# Swapping side chains on a minibinder for a DUF3939 protein

The starting design is a 94-residue minibinder that lays its first helix against a DUF3939 domain-containing protein from Bacillaceae.

Target: MWRPFKKKHKKIYPTKDMSLDELKQGIRQYINDLPNEVPLSTLINDDLTINYQKLAPYLNARPIQTYYMSKETYDIFDENQKQLAEDLDYIQRAVDQYIQLSNELPVIHGDPYLKVSYHKLMKRGLITYRPTHEFFIDSKDHLINYARPK

Starting binder: SDEEEQAIRADIRGLIRFLTHIIDYNLEAAQAAESEGDEEARARYIAALAGIEARLNAIKESLDLRGMPPEELRETLAELEALLAELQEVARRR

A model of the two together, with the target as the first chain:
């Protein structure tokens, strides 16, 4: 329990232009200090934006850009990819429900990359719209990926 | 409950992703960086990270999110949380 608090700069932090790599660096440093009992999802707001109140001390700034973070996979997306981040979480939850209901993966039949079948998800009523992006299921952990494997 | 189980599964997936990212970053940094004067400490750090990575891979190989009962899901989550704590401790000692 007795890890001393890091001495922090003032609670008011400047905003600055910040790359995704700089943001990832701050998140990794934040995670290194995170108590075991605190879920990583507490970093992610309901609108998928990042809780910069928690990150600012590690970044010594707040980013001018808006970044999004998936609650299901912790992938980080830039401002132009908000819909992809939302669709990733939406489809991951539907995939999980499908697997729970049927004990099968909701993939296109015969697809060697395990591409998610929106038809199967829609037939079960697990989604109400079809994302434009494709997702692929990892057979071991059931995480979806927005890029084709290999 | 079904909501609780889905939350546990989501936490398992998220921890696997984050542990993978953090391990890869720290290994790359340690292997690329010139030692700050203690090659033995650097070697121990790299070995500790490799050990954590091996345990993460073993958890993934035995993982069956479809077939695991809730008690095994909770045990898996606890094991992943312990790996994160160990990674944090190793990073702090570096």

Along that helix, binder R13 forms a salt bridge with target D96, F18 nestles against target I31, L40 and Y74, and Y25 meets target Q25 and R28. A binder loop rests on target D141 and H142, while helix 3 reaches target N32.

All structures and effects on binding here are computed, not measured. Every swap is in the binder, made on the best design so far.

## Trial 1: D to W at position 11, R to Y at position 13

Can aromatic rings replace two charges in helix 1?

Prediction: The pair is expected to hurt. Binder D11 has no steady partner, whereas R13 pairs with target D96, a salt bridge tyrosine cannot make. That loss may matter, but the variant cannot be placed reliably and neither swap is isolated.

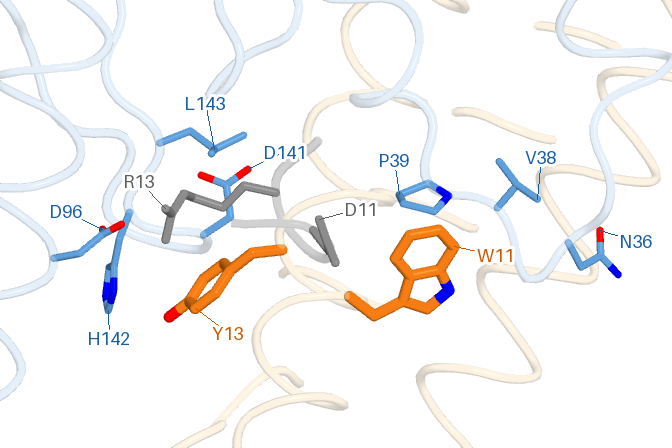
R to Y at position 13 and D to W at position 11 (old side chains gray, new orange), with target residues including D96 and H142 in blue. These views use one predicted model apiece and draw its polar contacts as dashes; only those that persist from model to model count as bonds in the text.

## Trial 2: Q to S at position 6, H to N at position 21

What about smaller polar residues in helix 1?

Prediction: This is a poorer predicted binder. Binder Q6 hydrogen-bonds to target Q100, and H21 grazes target D75. Serine may be too short, though the uncertain new pose leaves the cause open.

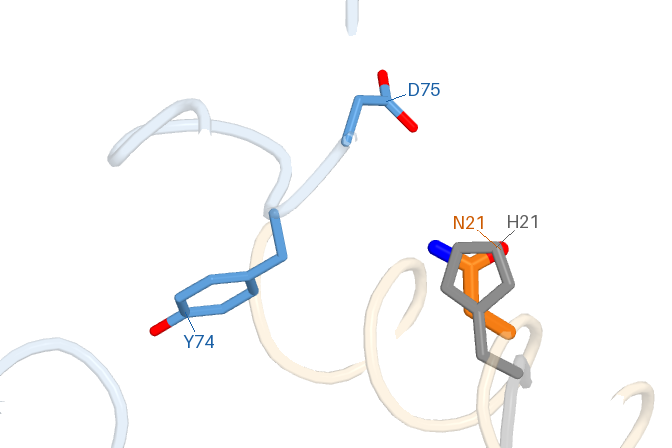
H to N at position 21, with target Y74 and D75.

## Trial 3: F to R at position 18

Can arginine stand in for a ring on a hydrophobic patch?

Prediction: Expected binding hardly changes. Position 18 trades its packing against target I31, L40 and Y74 for a hydrogen bond to the target V38 backbone, which may compensate. The swap is not kept.

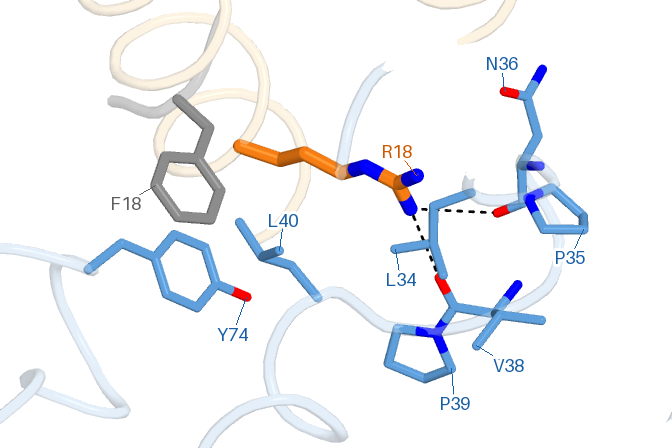
F to R at position 18, with target V38, L40 and Y74.

## Trial 4: I to E at position 22

How does an acid fare at this helix 1 position?

Prediction: It makes little difference. Binder I22 leans on target R28, while E22 forms salt bridges with target K24 and R28. However, the pose shifts and binder F18 and Y25 lose contacts, perhaps cancelling the gain.

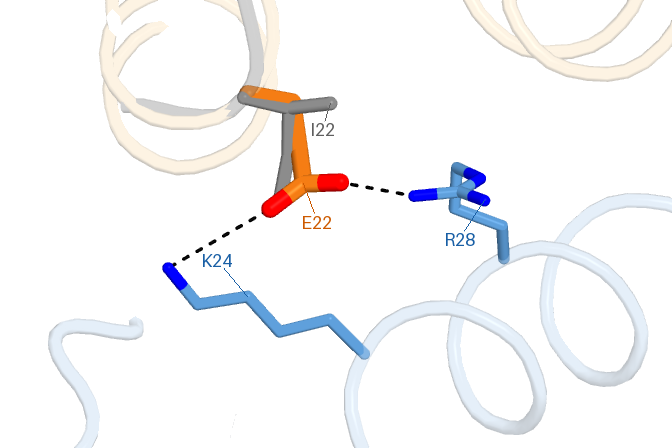
I to E at position 22, with target K24 and R28 and the old binder laid onto the new pose.

## Trial 5: L to F at position 63, L to V at position 65

What happens when two loop leucines change shape?

Prediction: A poorer predicted binder results. Both leucines touch target D141, and L65 also meets target H142. A bulkier ring or shorter branch might fit badly, but no dependable pose shows which.

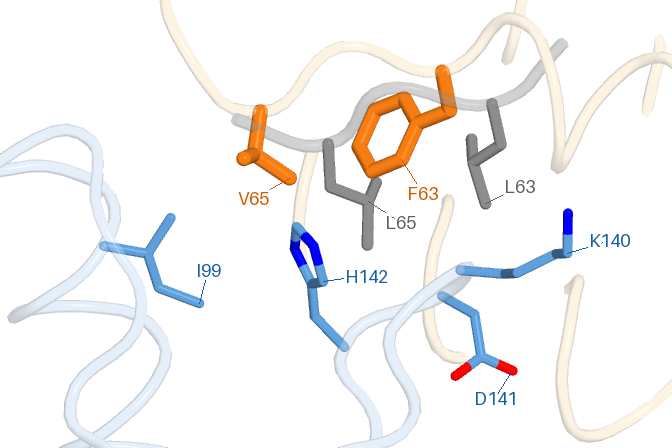
L to F at position 63 and L to V at position 65, with target D141 and H142.

## Trial 6: F to Y at position 18, Q to E at position 88

How do a hydroxyl in helix 1 and an acid in helix 3 combine?

Prediction: They are expected to hurt. Binder F18 covers the hydrophobic patch, and Q88 hydrogen-bonds to the backbone of target I31 and L34. Glutamate cannot donate such bonds, a possible cause, although the variant's placement is uncertain.

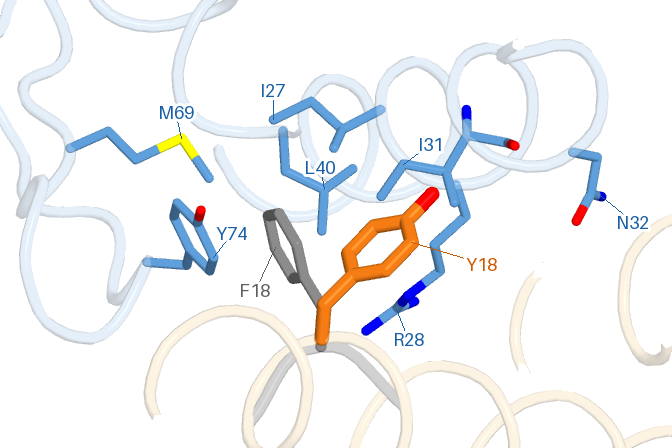
F to Y at position 18, laid onto the earlier design's pose, with target I31, L40 and Y74.

## Trial 7: Y to W at position 25, Q to K at position 88

What do a larger ring and a positive charge bring?

Prediction: This is a far better predicted binder. Where binder Y25 meets target Q25 and R28, W25 spreads across target K24, I27, R28 and I76, plausibly burying more nonpolar surface. Binder K88 keeps the bond to the target L34 backbone, touches target I31 and hydrogen-bonds to target N36. Binder H21 and L84 also gain contacts. Neither swap can be credited alone, and both are carried forward.

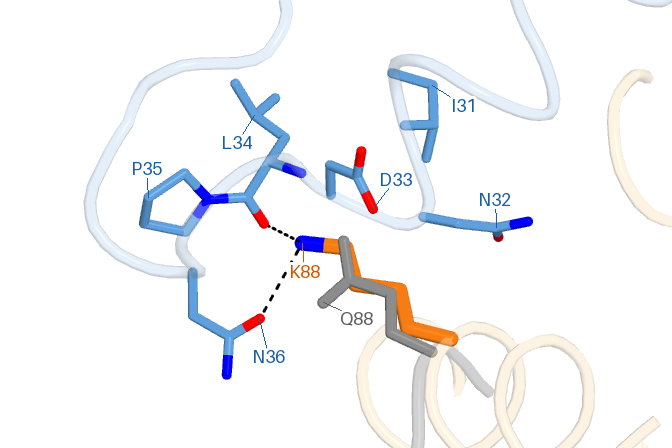
Q to K at position 88, with target I31, L34 and N36.

## Trial 8: N to Q at position 26

Does lengthening a helix 1 amide by one carbon matter?

Prediction: It is expected to hurt greatly. Binder N26 touches and hydrogen-bonds to target R28; Q26 only touches it. Binder L84 also leaves target L40, but other contacts form, so the size of the drop is unexplained.

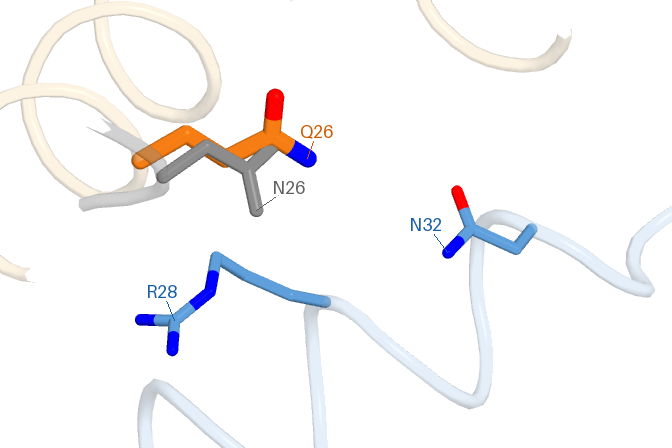
N to Q at position 26, with target R28 and N32.

## Trial 9: I to Q at position 16, L to Q at position 65

Can glutamines replace two hydrophobic side chains?

Prediction: Modelled binding stays about level. In helix 1, Q16 turns a glancing contact with target D141 into a hydrogen bond. In the loop, Q65 loosens leucine's hold on target D141 and H142. These effects may offset each other.

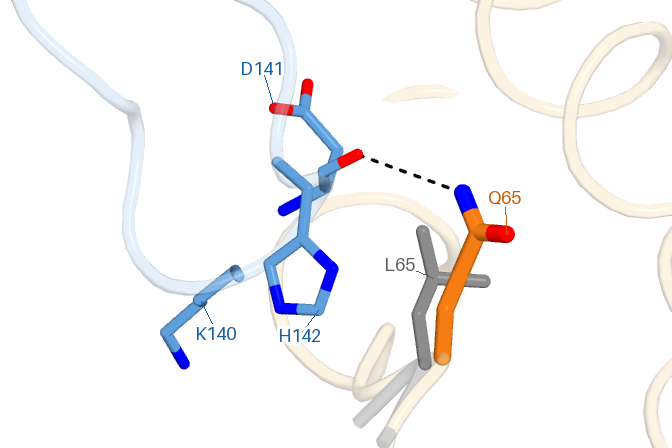
L to Q at position 65, with target K140, D141 and H142.

## Trial 10: I to V at position 16, R to M at position 66

What if position 16 shrinks and the loop loses a charge?

Prediction: Little change is expected. Binder V16 settles against target D141, and M66 retains arginine's contacts with target I99 and H142 while adding target N103. A long side chain may suffice there, charged or not. Neither swap is kept.

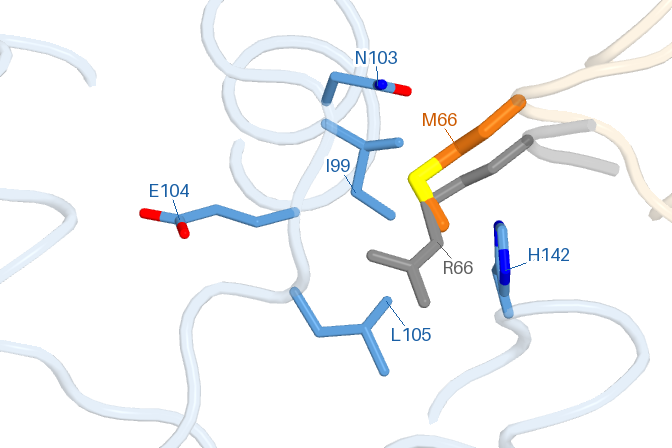
R to M at position 66, with target I99, N103 and H142.

## Trial 11: I to Y at position 22

How does position 22 take an aromatic ring?

Prediction: The swap is expected to help. In the best design so far, I22 only brushes target I27. Y22 lies against target R28 and I31 and hydrogen-bonds to target N32, apparently suiting a partly nonpolar, partly polar surface. It is carried forward even though binder N26 loses its hydrogen bond to target R28, which suggests that bond alone does not explain trial 8.

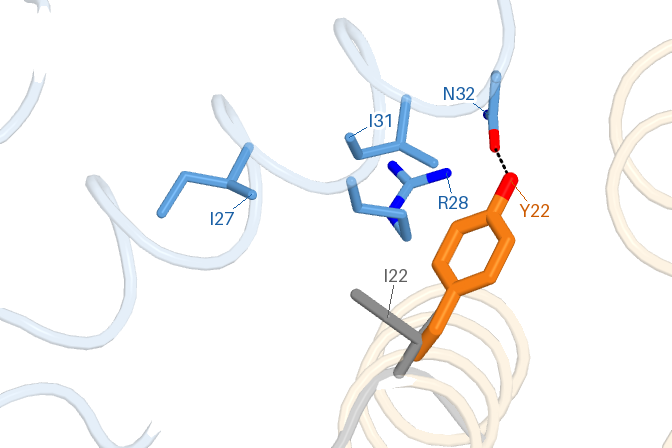
I to Y at position 22, with target I27, R28, I31 and N32.

## Trial 12: R to S at position 92

What does shortening a side chain late in helix 3 do?

Prediction: It gives a poorer predicted binder. Binder R92 rests against target N32 and bonds to its backbone. Serine makes no lasting contact, probably for lack of reach.

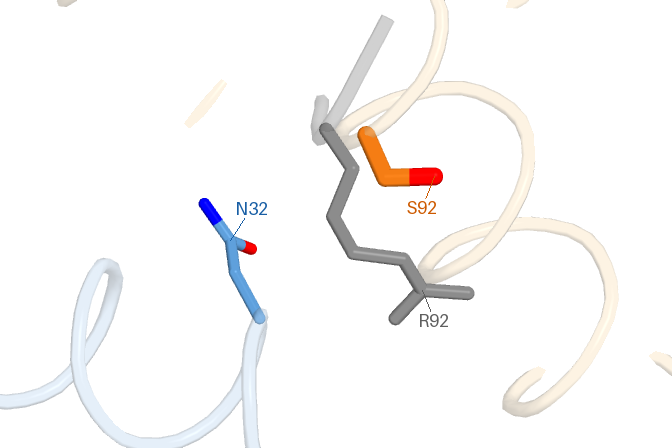
R to S at position 92, with target N32.

## Trial 13: F to E at position 18, E to D at position 61

How do a new acid in helix 1 and a shorter one in helix 2 fare?

Prediction: Together they are expected to hurt. Binder D61 preserves a backbone hydrogen bond with target K140. E18 still meets target L40 and Y74 but loses target I31. A carboxylate on this patch may be costly, though this trial cannot separate the swaps.

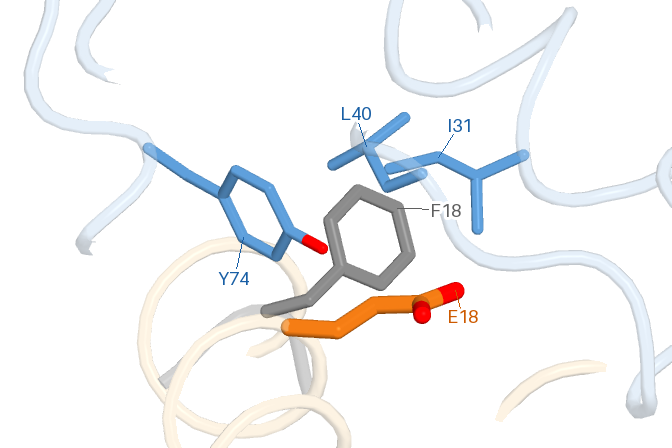
F to E at position 18, with target I31, L40 and Y74.

## Trial 14: N to D at position 57

Does an added negative charge in helix 2 register?

Prediction: Expected binding is much the same. Neither side chain steadily contacts the target, which probably explains the indifference. N57 stays.

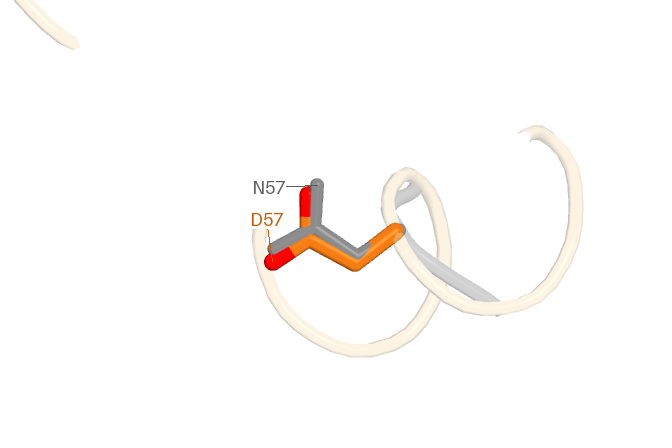
N to D at position 57, with no target residue close enough to draw.

## Trial 15: F to Y at position 18

What does this hydroxyl do on its own?

Prediction: It is roughly neutral. Like phenylalanine, tyrosine covers target I31, L40 and Y74, and F18 is retained. This points toward E88 as the binder's problem in trial 6, although the surrounding design has since changed.

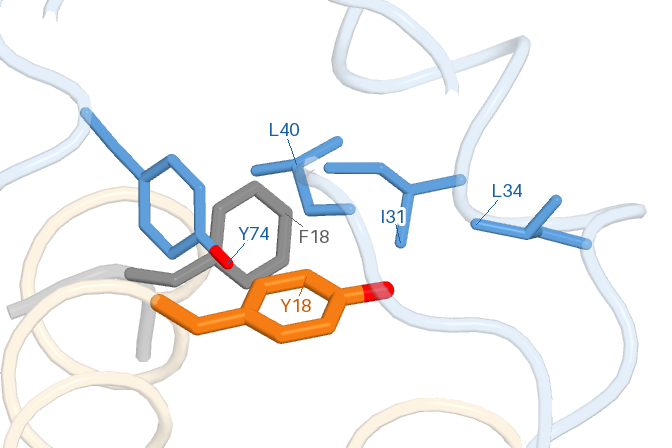
F to Y at position 18, with target I31, L34, L40 and Y74.

## Trial 16: R to L at position 17

Can leucine replace this helix 1 arginine?

Prediction: The result is a better predicted binder. Binder R17 touches target T73 and L143, salt-bridges to target D75 and hydrogen-bonds to target N145. Leucine keeps only the L143 contact, but binder R13 and H21 gain bonds to the target backbone, and W25 reaches target I31. A compact nonpolar residue may let the helix seat better. The swap is carried forward.

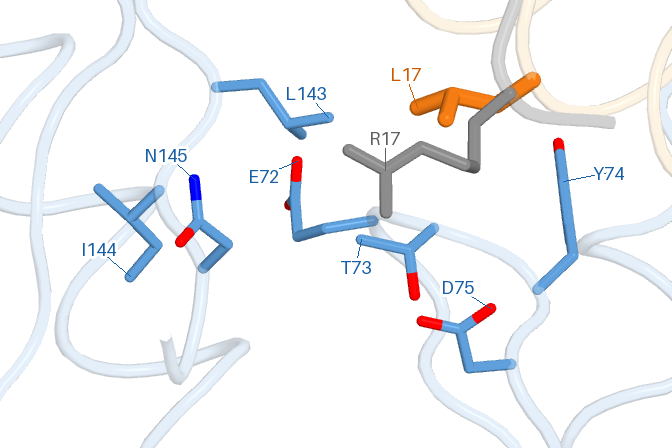
R to L at position 17, with target T73, D75, L143 and N145.

## Trial 17: F to E at position 18

What does glutamate do here without a second swap?

Prediction: It is expected to hurt. E18 only skims target I31, L40 and Y74, which the ring covers closely. Since arginine is tolerated in trial 3, the likely cost is lost packing without a compensating bond from this side chain.

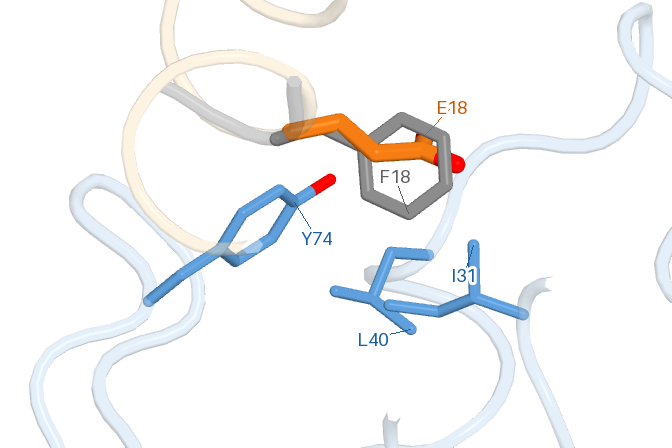
F to E at position 18, with target I31, L40 and Y74.

## What this target wants

The best design overall, a far better predicted binder than the start, combines R to L at position 17, I to Y at position 22, Y to W at position 25 and Q to K at position 88.

Final binder: SDEEEQAIRADIRGLILFLTHYIDWNLEAAQAAESEGDEEARARYIAALAGIEARLNAIKESLDLRGMPPEELRETLAELEALLAELKEVARRR

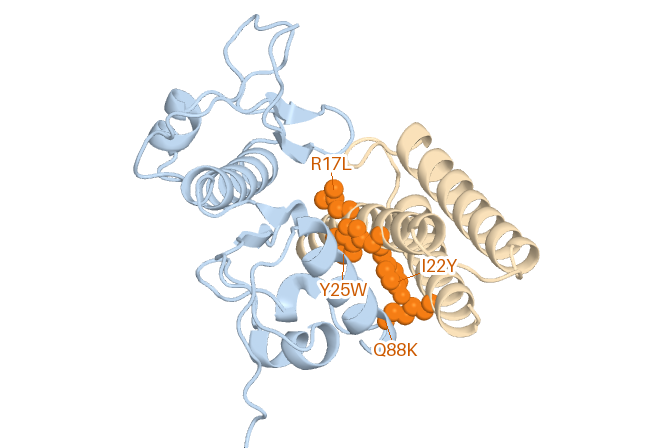
The final complex, with the target pale blue, the binder pale orange and side chains that differ from the start as orange spheres.

The predictions favor an aromatic face on helix 1: F or Y at position 18 against target I31, L40 and Y74, Y22 against target R28, I31 and N32, and W25 across target K24, I27, R28 and I31. They also prefer leucine to arginine at position 17, beside target L143.

Polar contacts frame this face. Binder R13 pairs with target E72 and D96, and H21 bonds to target T73 and D75. In helix 3, long hydrogen-bond donors seem to suit positions 88 and 92, although K88 shares its credit with W25. The binder loop's L65 and R66 lie against target D141 and H142, respectively.

The predictions disfavor glutamate at position 18, serine at 92 and especially glutamine at 26. Paired swaps also suggest caution with an acid at 88, or with replacing binder R13, H21 or the loop leucines. An extra salt bridge does not guarantee better predicted binding, so judge each swap by how its neighbors settle too.